Interviewer: What surface does this antibody Fv cover on its target, the endoribonuclease YoeB from Bacilli?

Designer: A helix rich in positive side chains, plus a more hydrophobic patch on the neighbouring strands and loops. All structures and changes in binding here are computed, not measured.

Interviewer: The target sequence is: MSVWKVRAHRVIRKEHIPLLEKAGLKKDFDEIVEALKENPFANIRRQEKLSPKSRGLYSMRINNKHRVVYSINKKDKEVTIFAAWSHYEKNMPKS

The starting design, numbered sequentially along each chain, is: VH: QVQLVQSGAEVKKPGASVKVSCKASGYIFTDYYIDWMRQAPGQGLEWMGWINTIFGASTYADKFQGRVTFTLDTSISTAYMELSRLRSDDTAVYYCARPESVFDVSVFDYWGQGTLVTVSS VL: DVVMTQSPLSLPVTLGQPASISCRSSQSLLDSFGRNLLHWYLQKPGQSPQLLIYLASNRASGVPDRFSGSGSGTDFTLKISRVEAEDVGVYYCMQDLTSPTTFGQGTKLEIK

Predicted complex (target, then binder):
């Protein structure tokens, strides 16, 4: 069983995790992180590849409102988490 | 060699807007966040927020929410900070800074030279 | 917001003597990995801030070893073992634990 490195953008620690804790969702987030360490291709929590697919972004649902958005680097066996709170992904610019 | 070069000093009247540029060189612009700070005359440093240069997503300090906008032009490796509805207490030197990494720890090892914005009637 | 309190705010020092600057946070800056998310910057007259110490105790590249940082949790100290003329400026501590990022008020070090 391969172990993947999971890293996160600083916004995850500084903003999204405190929000998830207040909402009682930190355990769901932690479960996703553990799943990503084991197999980032696992078909759990409504995993999907986000549009436009050329960005190489995937998501797993925390609940009906929130999702973890991440990328997978197969060469280095590394997962990068970009978002874990729905408002962050909605504020992405068009460019 | 990493550099952040900011636009020149500005004088504005209350109610106006200002847009400060921060041009990056010597590194891959989209690999790093840009943070914005300011420093009123004789005062300490105040964090205004950051922008993720890959996705352009911004976080603003609550004090500035609704008045500040961060934007990018990635074709010229430049970040912008626009502050609207200026007041006299917005008189400050405005800095851009690059954190060492997009990851967990935000150590500002490179700063722009600062842009003095003076707001007076 | 995490409040950062520095003391003293003004620090006149005789050339060649030691200096010590205190920084206290309104909550622990220790993260779940045992790291103290506190950094120190120096702003020399007319210049942008420059990094001195990161993660409470690590010197940034090119920083002389007369500078040292210590502390944990809520209490942190920056020490200069022997003050030189080039050390004049305002010293800031900064917390990196949560948004908004916050700075201490600054300590102005001067040669008396």
């Amino acid at each position: 069983m391969s172990v993947w490195k999971v890293r996160a953008h600083r916004v995850i620690r500084k903003e999204h995790i405190p929000l998830l804790e207040k909402a009682g969702l930190k355990k769901d987030f932690d479960e996703i992180v553990e799943a990503l360490k084991e197999n980032p291709f696992a078909n759990i929590r409504r995993q999907e590849k986000l549009s436009p697919k050329s960005r190489g972004l995937y998501s797993m649902r925390i609940n009906n409102k929130h999702r973890v958005v991440y990328s997978i680097n197969k060469k280095d066996k590394e997962v990068t988490i970009f978002a874990a709170w729905s408002h962050y992904e909605k504020n992405m610019p068009k460019s | 060699q990493v550099q952040l070069v900011q636009s020149g000093a500005e004088v504005k009247k209350p109610g106006a807007s200002v847009k400060v540029s921060c041009k990056a060189s010597g590194y891959i612009f989209t690999d790093y966040y840009i943070d914005w700070m300011r420093q009123a005359p004789g005062q300490g440093l105040e964090w205004m927020g950051w922008i993720n240069t890959i996705f352009g997503a911004s976080t603003y300090a609550d004090k500035f929410q609704g008045r500040v906008t961060f934007t990018l032009d990635t074709s010229i490796s430049t970040a912008y900070m626009e502050l609207s509805r200026l007041r006299s207490d917005d008189t400050a030197v405005y800095y851009c800074a690059r954190p060492e990494s997009v990851f967990d720890v935000s150590v500002f090892d490179y700063w722009g030279q600062g842009t003095l914005v003076t707001v007076s009637s | 917001d995490v409040v950062m309190t520095q003391s003293p705010l003004s620090l006149p020092v005789t050339l060649g003597q030691p200096a010590s600057i205190s920084c206290r946070s309104s909550q622990s800056l220790l993260d779940s990995f045992g790291r103290n998310l506190l950094h120190w910057y120096l702003q020399k007259p007319g210049q942008s801030p420059q990094l001195l110490i990161y993660l409470a105790s690590n010197r940034a590249s090119g920083v002389p070893d007369r500078f040292s940082g210590s502390g944990s949790g809520t209490d942190f100290t920056l020490k200069i073992s022997r003050v030189e003329a080039e050390d004049v400026g305002v010293y800031y501590c900064m917390q990196d634990l949560t948004s908004p990022t916050t700075f201490g008020q600054g300590t102005k070090l001067e040669i008396k």

Each mutant is compared with the baseline, the best design so far. How does heavy-chain T59R/S101E fare?

Designer: It is a poorer predicted binder. Heavy-chain T59, in CDR-H2, hydrogen-bonds to target E15, while S101, in CDR-H3, only grazes target R10. The mutant cannot be placed reliably, so its contacts offer no explanation.

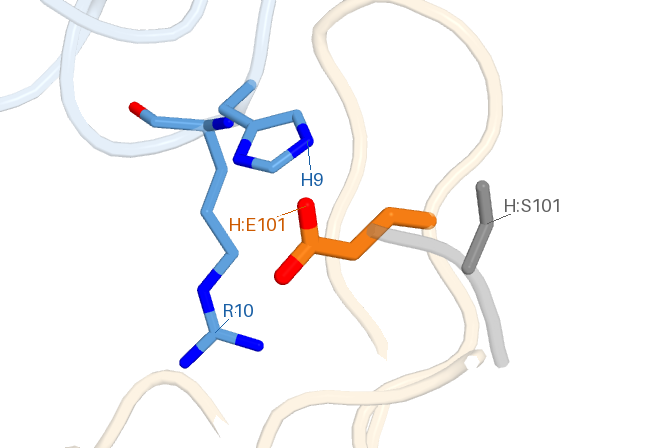
Heavy-chain S101E is overlaid on the baseline pose near target H9 and R10, with the old side chain gray, the new one orange and target residues blue. In every panel, a dashed line is a polar contact in that particular model; the text counts only contacts that most of the models share.

Interviewer: What about heavy-chain Y33D, in CDR-H1?

Designer: It is predicted to strengthen binding and becomes the baseline. The tyrosine lies against target H9 and R10, hydrogen-bonding to H9. Aspartate keeps a hydrogen bond there and adds a salt bridge to R10, so charge pairing probably explains the gain.

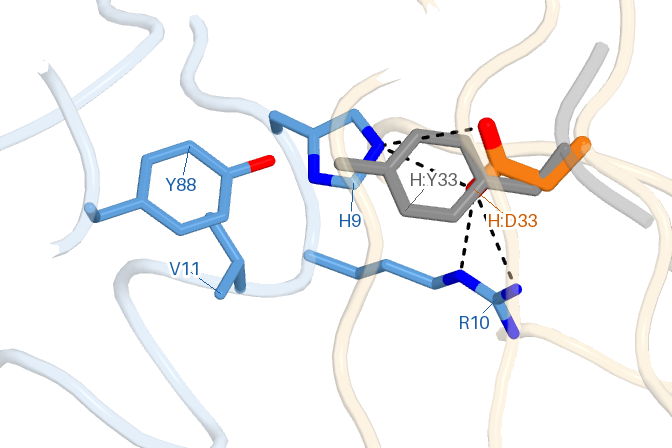
Heavy-chain Y33D is shown with target H9, R10 and V11.

Interviewer: And heavy-chain A57Y/F103Y?

Designer: The pair is predicted to be neutral, so the baseline stays. Either residue at heavy-chain 57 rests on target Y88. In CDR-H3, tyrosine keeps the phenylalanine's contacts with target R7, H9 and T80, though not A8. The added bulk finds no new partner.

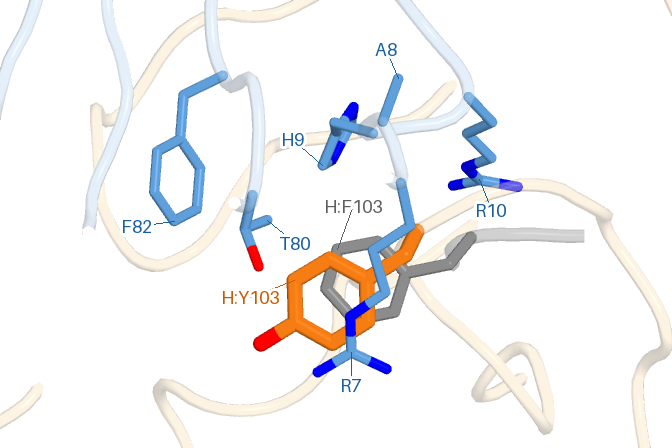
Heavy-chain F103Y is shown with target R7, A8, H9 and T80.

Interviewer: What happens with heavy-chain F103V and light-chain D96S?

Designer: A large predicted loss, with no dependable pose. The edits remove the ring lying across target R7, A8, H9 and T80, and a CDR-L3 charge paired with target K14. Either could matter.

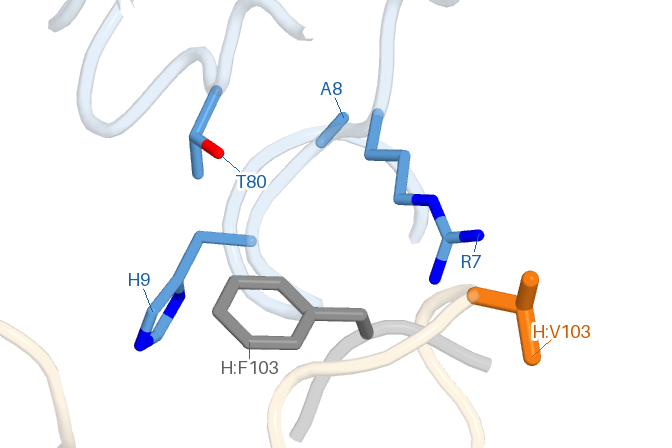
Heavy-chain F103V appears beside target R7, A8, H9 and T80.

Interviewer: Heavy-chain F55V with light-chain L37H?

Designer: That underperforms badly in silico. Heavy-chain F55, in CDR-H2, nestles against target F82, M92 and P93, while light-chain L37, in CDR-L1, just brushes target R13. Valine may be too short for the hydrophobic patch, but the mutant's pose is uncertain and neither edit is isolated.

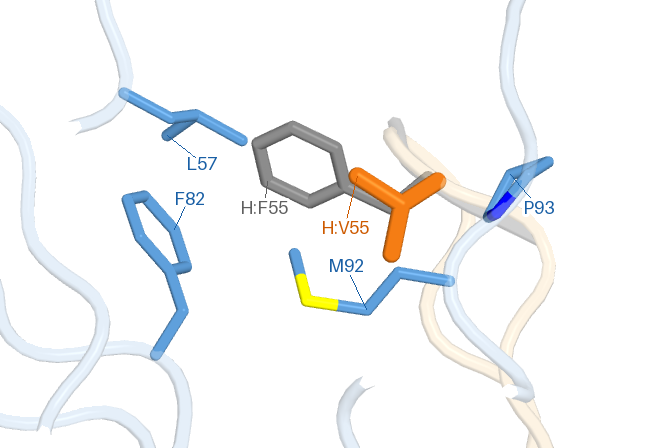
Heavy-chain F55V is overlaid on the baseline pose near target F82, M92 and P93.

Interviewer: How about heavy-chain F55R alone?

Designer: It is predicted to weaken binding. Arginine gives up the ring's packing and only skims target F82 and A83, and heavy-chain A57 loses touch with target Y88. A charged group seems ill suited to this nonpolar patch.

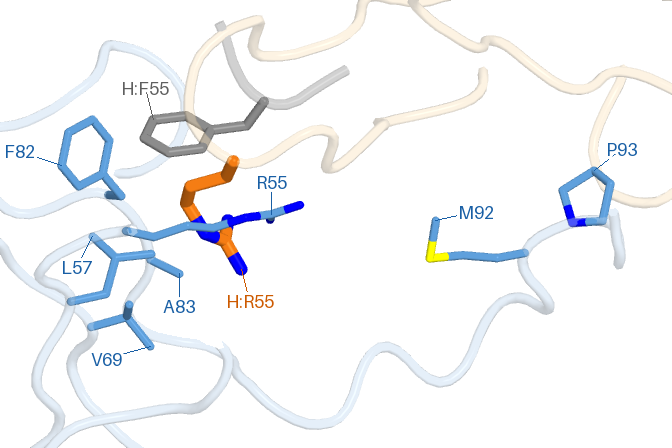
Heavy-chain F55R is shown with target F82, A83, M92 and P93.

Interviewer: And heavy-chain F55L/P99D?

Designer: This mutant is predicted to be deleterious. Leucine sits against target F82, Y88 and M92, and the CDR-H3 aspartate adds a salt bridge to target R10, where proline only packs. However, heavy-chain V102 loses its contact with target H9 and its backbone hydrogen bond to R10, and light-chain R35 nears the like-charged target R13. Proline may help shape the loop, though the edits cannot be separated here.

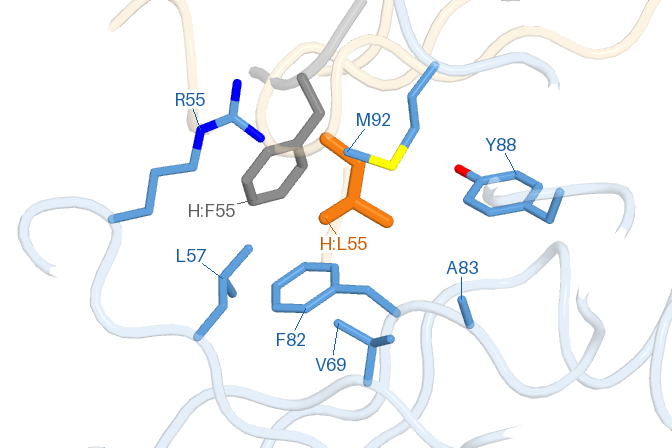
Heavy-chain F55L is shown with target F82, Y88 and M92.

Interviewer: What about heavy-chain F103I with light-chain T101D?

Designer: It outperforms in silico, and both edits carry forward. At light-chain 101, in CDR-L3, a hydrogen bond to target K14 becomes a salt bridge, and heavy-chain S106 also bonds to that lysine. Isoleucine retains only target H9 of the ring's partners, and heavy-chain V102 again loses its contacts. Better pairing of target K14 may outweigh those losses, but neither edit can take sole credit.

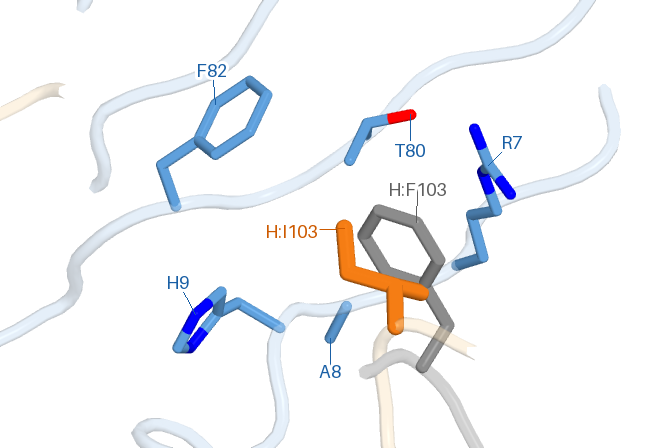
Heavy-chain F103I appears with target R7, A8, H9 and T80.

Interviewer: How does heavy-chain T59D do?

Designer: It brings a predicted loss. Threonine rests against target E15, and aspartate puts a negative charge beside that glutamate, so repulsion is the likely cause. Heavy-chain D33 also loses its packing against target R10.

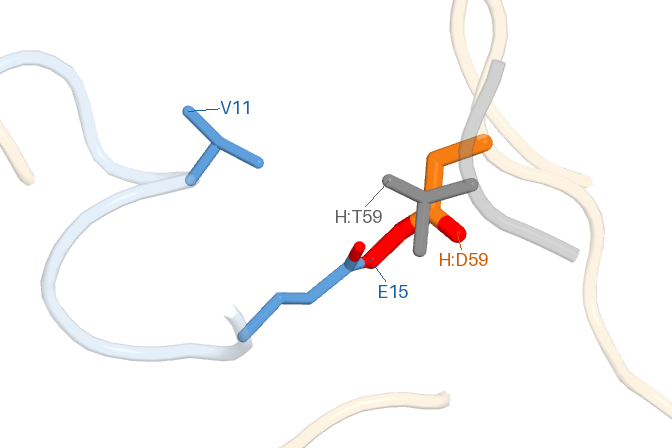
Heavy-chain T59D is shown with target V11 and E15.

Interviewer: And heavy-chain D33A/F55L?

Designer: It is a far poorer predicted binder. Alanine forfeits the hydrogen bond to target H9 and the salt bridge to R10. Leucine still covers target F82, Y88 and M92, but loses L57 and a backbone hydrogen bond with M92. The missing charge is a plausible cause, though not isolated.

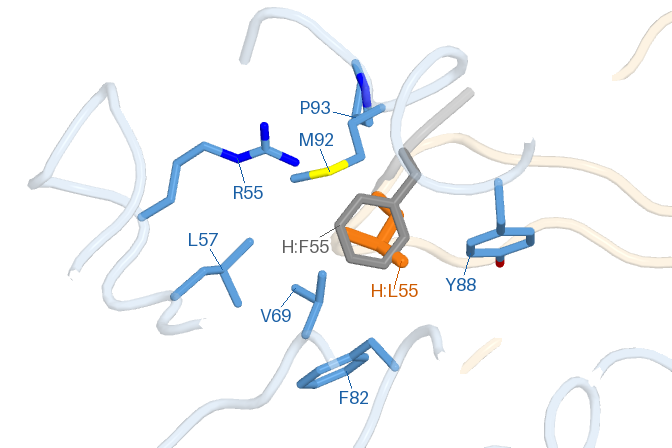
Heavy-chain F55L appears among target L57, F82, Y88 and M92.

Interviewer: Heavy-chain T59Y with light-chain L37A?

Designer: Together they are predicted to weaken binding. Tyrosine leans on target E15 as threonine does, and alanine gives up only a marginal touch on target R13. The contacts don't explain this result.

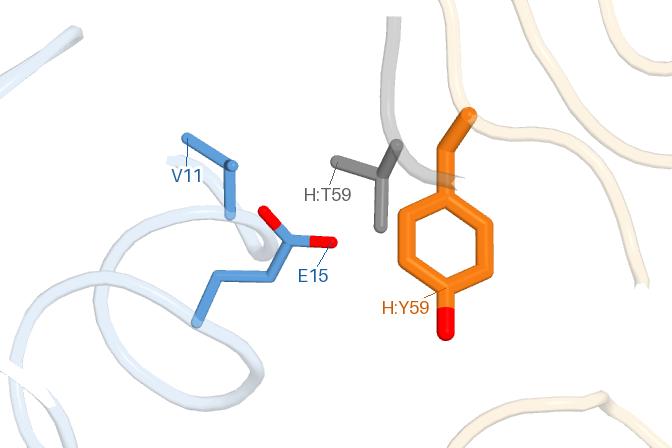
Heavy-chain T59Y is shown with target V11 and E15.

Interviewer: What happens with heavy-chain F55L/V105L?

Designer: A predicted gain, making this the baseline. Heavy-chain L55 loses target L57 but keeps F82, Y88 and M92, including the backbone bond to M92. Heavy-chain 105, in CDR-H3, hardly reaches target R10 and R13 before or after, so the contacts reveal no clear cause. Since F55L appears in both better and poorer mutants, its companion edits seem to matter.

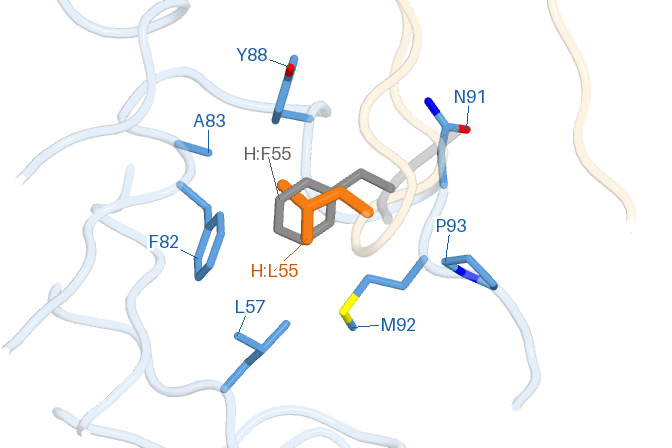
Heavy-chain F55L is drawn with target L57, F82, Y88 and M92.

Interviewer: How about heavy-chain P99E with light-chain L97D?

Designer: They are predicted to be strongly deleterious. In the baseline, the proline lies against target R10 and the leucine's backbone bonds to target R13. No trustworthy pose emerges for the mutant, but adding acids near a positive helix is apparently not enough.

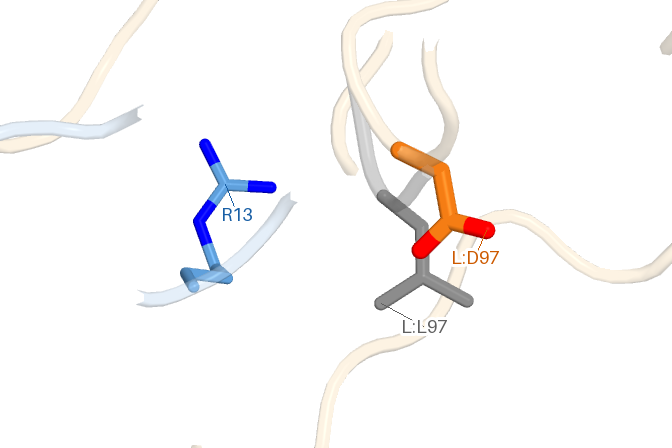
Light-chain L97D is shown with target R13.

Interviewer: And light-chain D96N?

Designer: It underperforms in silico. Asparagine keeps the backbone hydrogen bond to target R13 but loses the salt bridges to R13 and K14. Heavy-chain I103, D104 and S106 also lose hydrogen bonds to the helix. The two side chains are similar in size, which points to the charge.

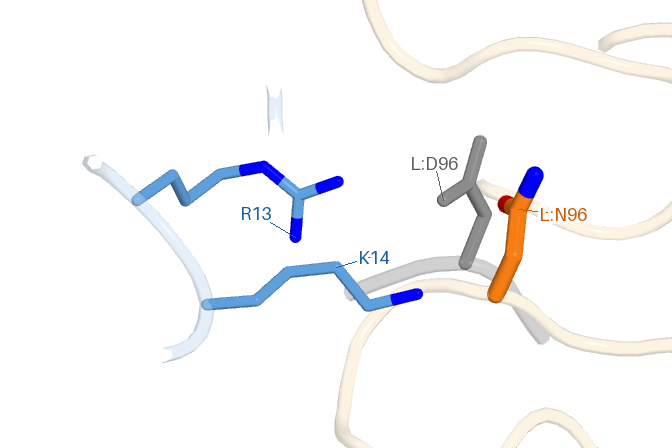
Light-chain D96N is shown with target R13 and K14.

Interviewer: What about heavy-chain W50D with light-chain T98Q?

Designer: That is a poorer predicted binder. The CDR-H2 tryptophan spans target H9, R10, V11 and K14, whereas aspartate offers only a salt bridge to R10. Light-chain 98 makes little contact either way. One charge pair probably cannot replace such broad packing, although both edits may contribute.

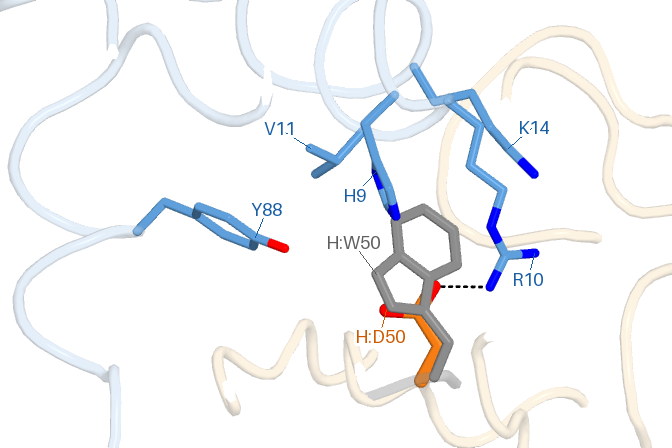
Heavy-chain W50D appears with target H9, R10, V11 and K14.

Interviewer: And heavy-chain W50F/N52Q/V102P?

Designer: The combination is predicted to be beneficial and is kept. Phenylalanine still covers target H9, R10 and V11, though not K14. Glutamine trades asparagine's hydrogen bond to target H9 for packing there and a bond to the backbone of target F82. Nearby, heavy-chain I54 gains contacts with target R55 and L57. Heavy-chain 102 has no lasting contact before or after, though proline might stiffen CDR-H3. The credit belongs to the set.

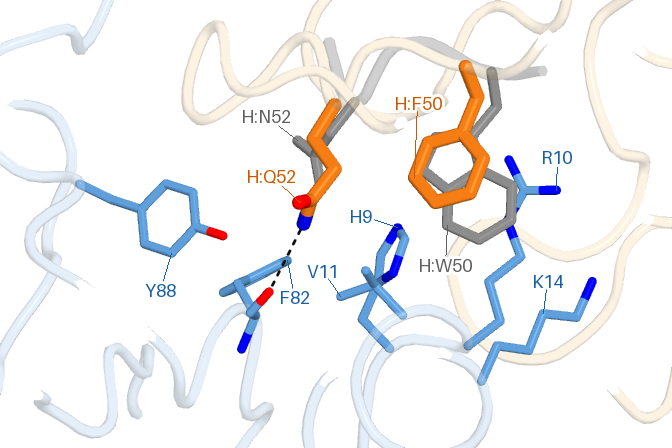
Heavy-chain W50F/N52Q is shown with target H9, R10, V11 and F82.

Interviewer: Which design ranks best overall?

Designer: That one, a far better predicted binder than the start, with a confidently modelled interface. It carries heavy-chain Y33D/W50F/N52Q/F55L/V102P/F103I/V105L and light-chain T101D.

Its sequence is: VH: QVQLVQSGAEVKKPGASVKVSCKASGYIFTDYDIDWMRQAPGQGLEWMGFIQTILGASTYADKFQGRVTFTLDTSISTAYMELSRLRSDDTAVYYCARPESPIDLSVFDYWGQGTLVTVSS VL: DVVMTQSPLSLPVTLGQPASISCRSSQSLLDSFGRNLLHWYLQKPGQSPQLLIYLASNRASGVPDRFSGSGSGTDFTLKISRVEAEDVGVYYCMQDLTSPDTFGQGTKLEIK

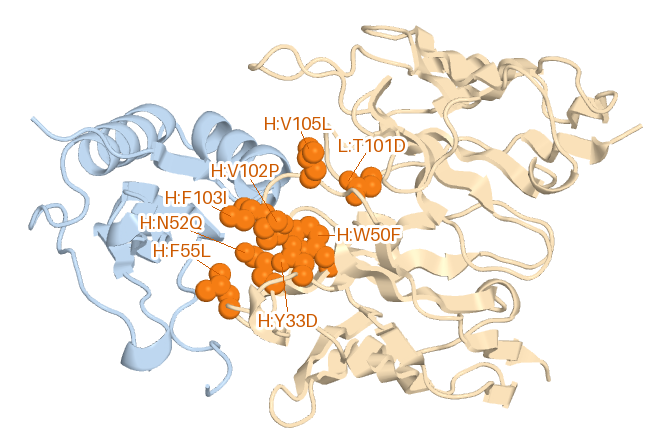
The final complex shows the target in pale blue, the binder in pale orange and side chains that differ from the start as orange spheres.

Interviewer: So what does this target want from a binder?

Designer: The predictions favor well-placed acids: heavy-chain D33 and D35 against target R10, and light-chain D96 and D101 against target K14, with backbone hydrogen bonds holding target R13. They also favor an aromatic ring at heavy-chain 50 over the helix, a sizeable hydrophobic residue at heavy-chain 55 against target F82, Y88 and M92, and another at heavy-chain 103 beside target H9. They disfavor arginine at heavy-chain 55, an acid facing target E15, and removing the charge at light-chain 96. Threonine is the safest choice at heavy-chain 59. Mutants with acids at heavy-chain 50 or 99 also rank lower, always alongside another edit, suggesting that a new salt bridge should not come at the cost of broad packing or loop shape.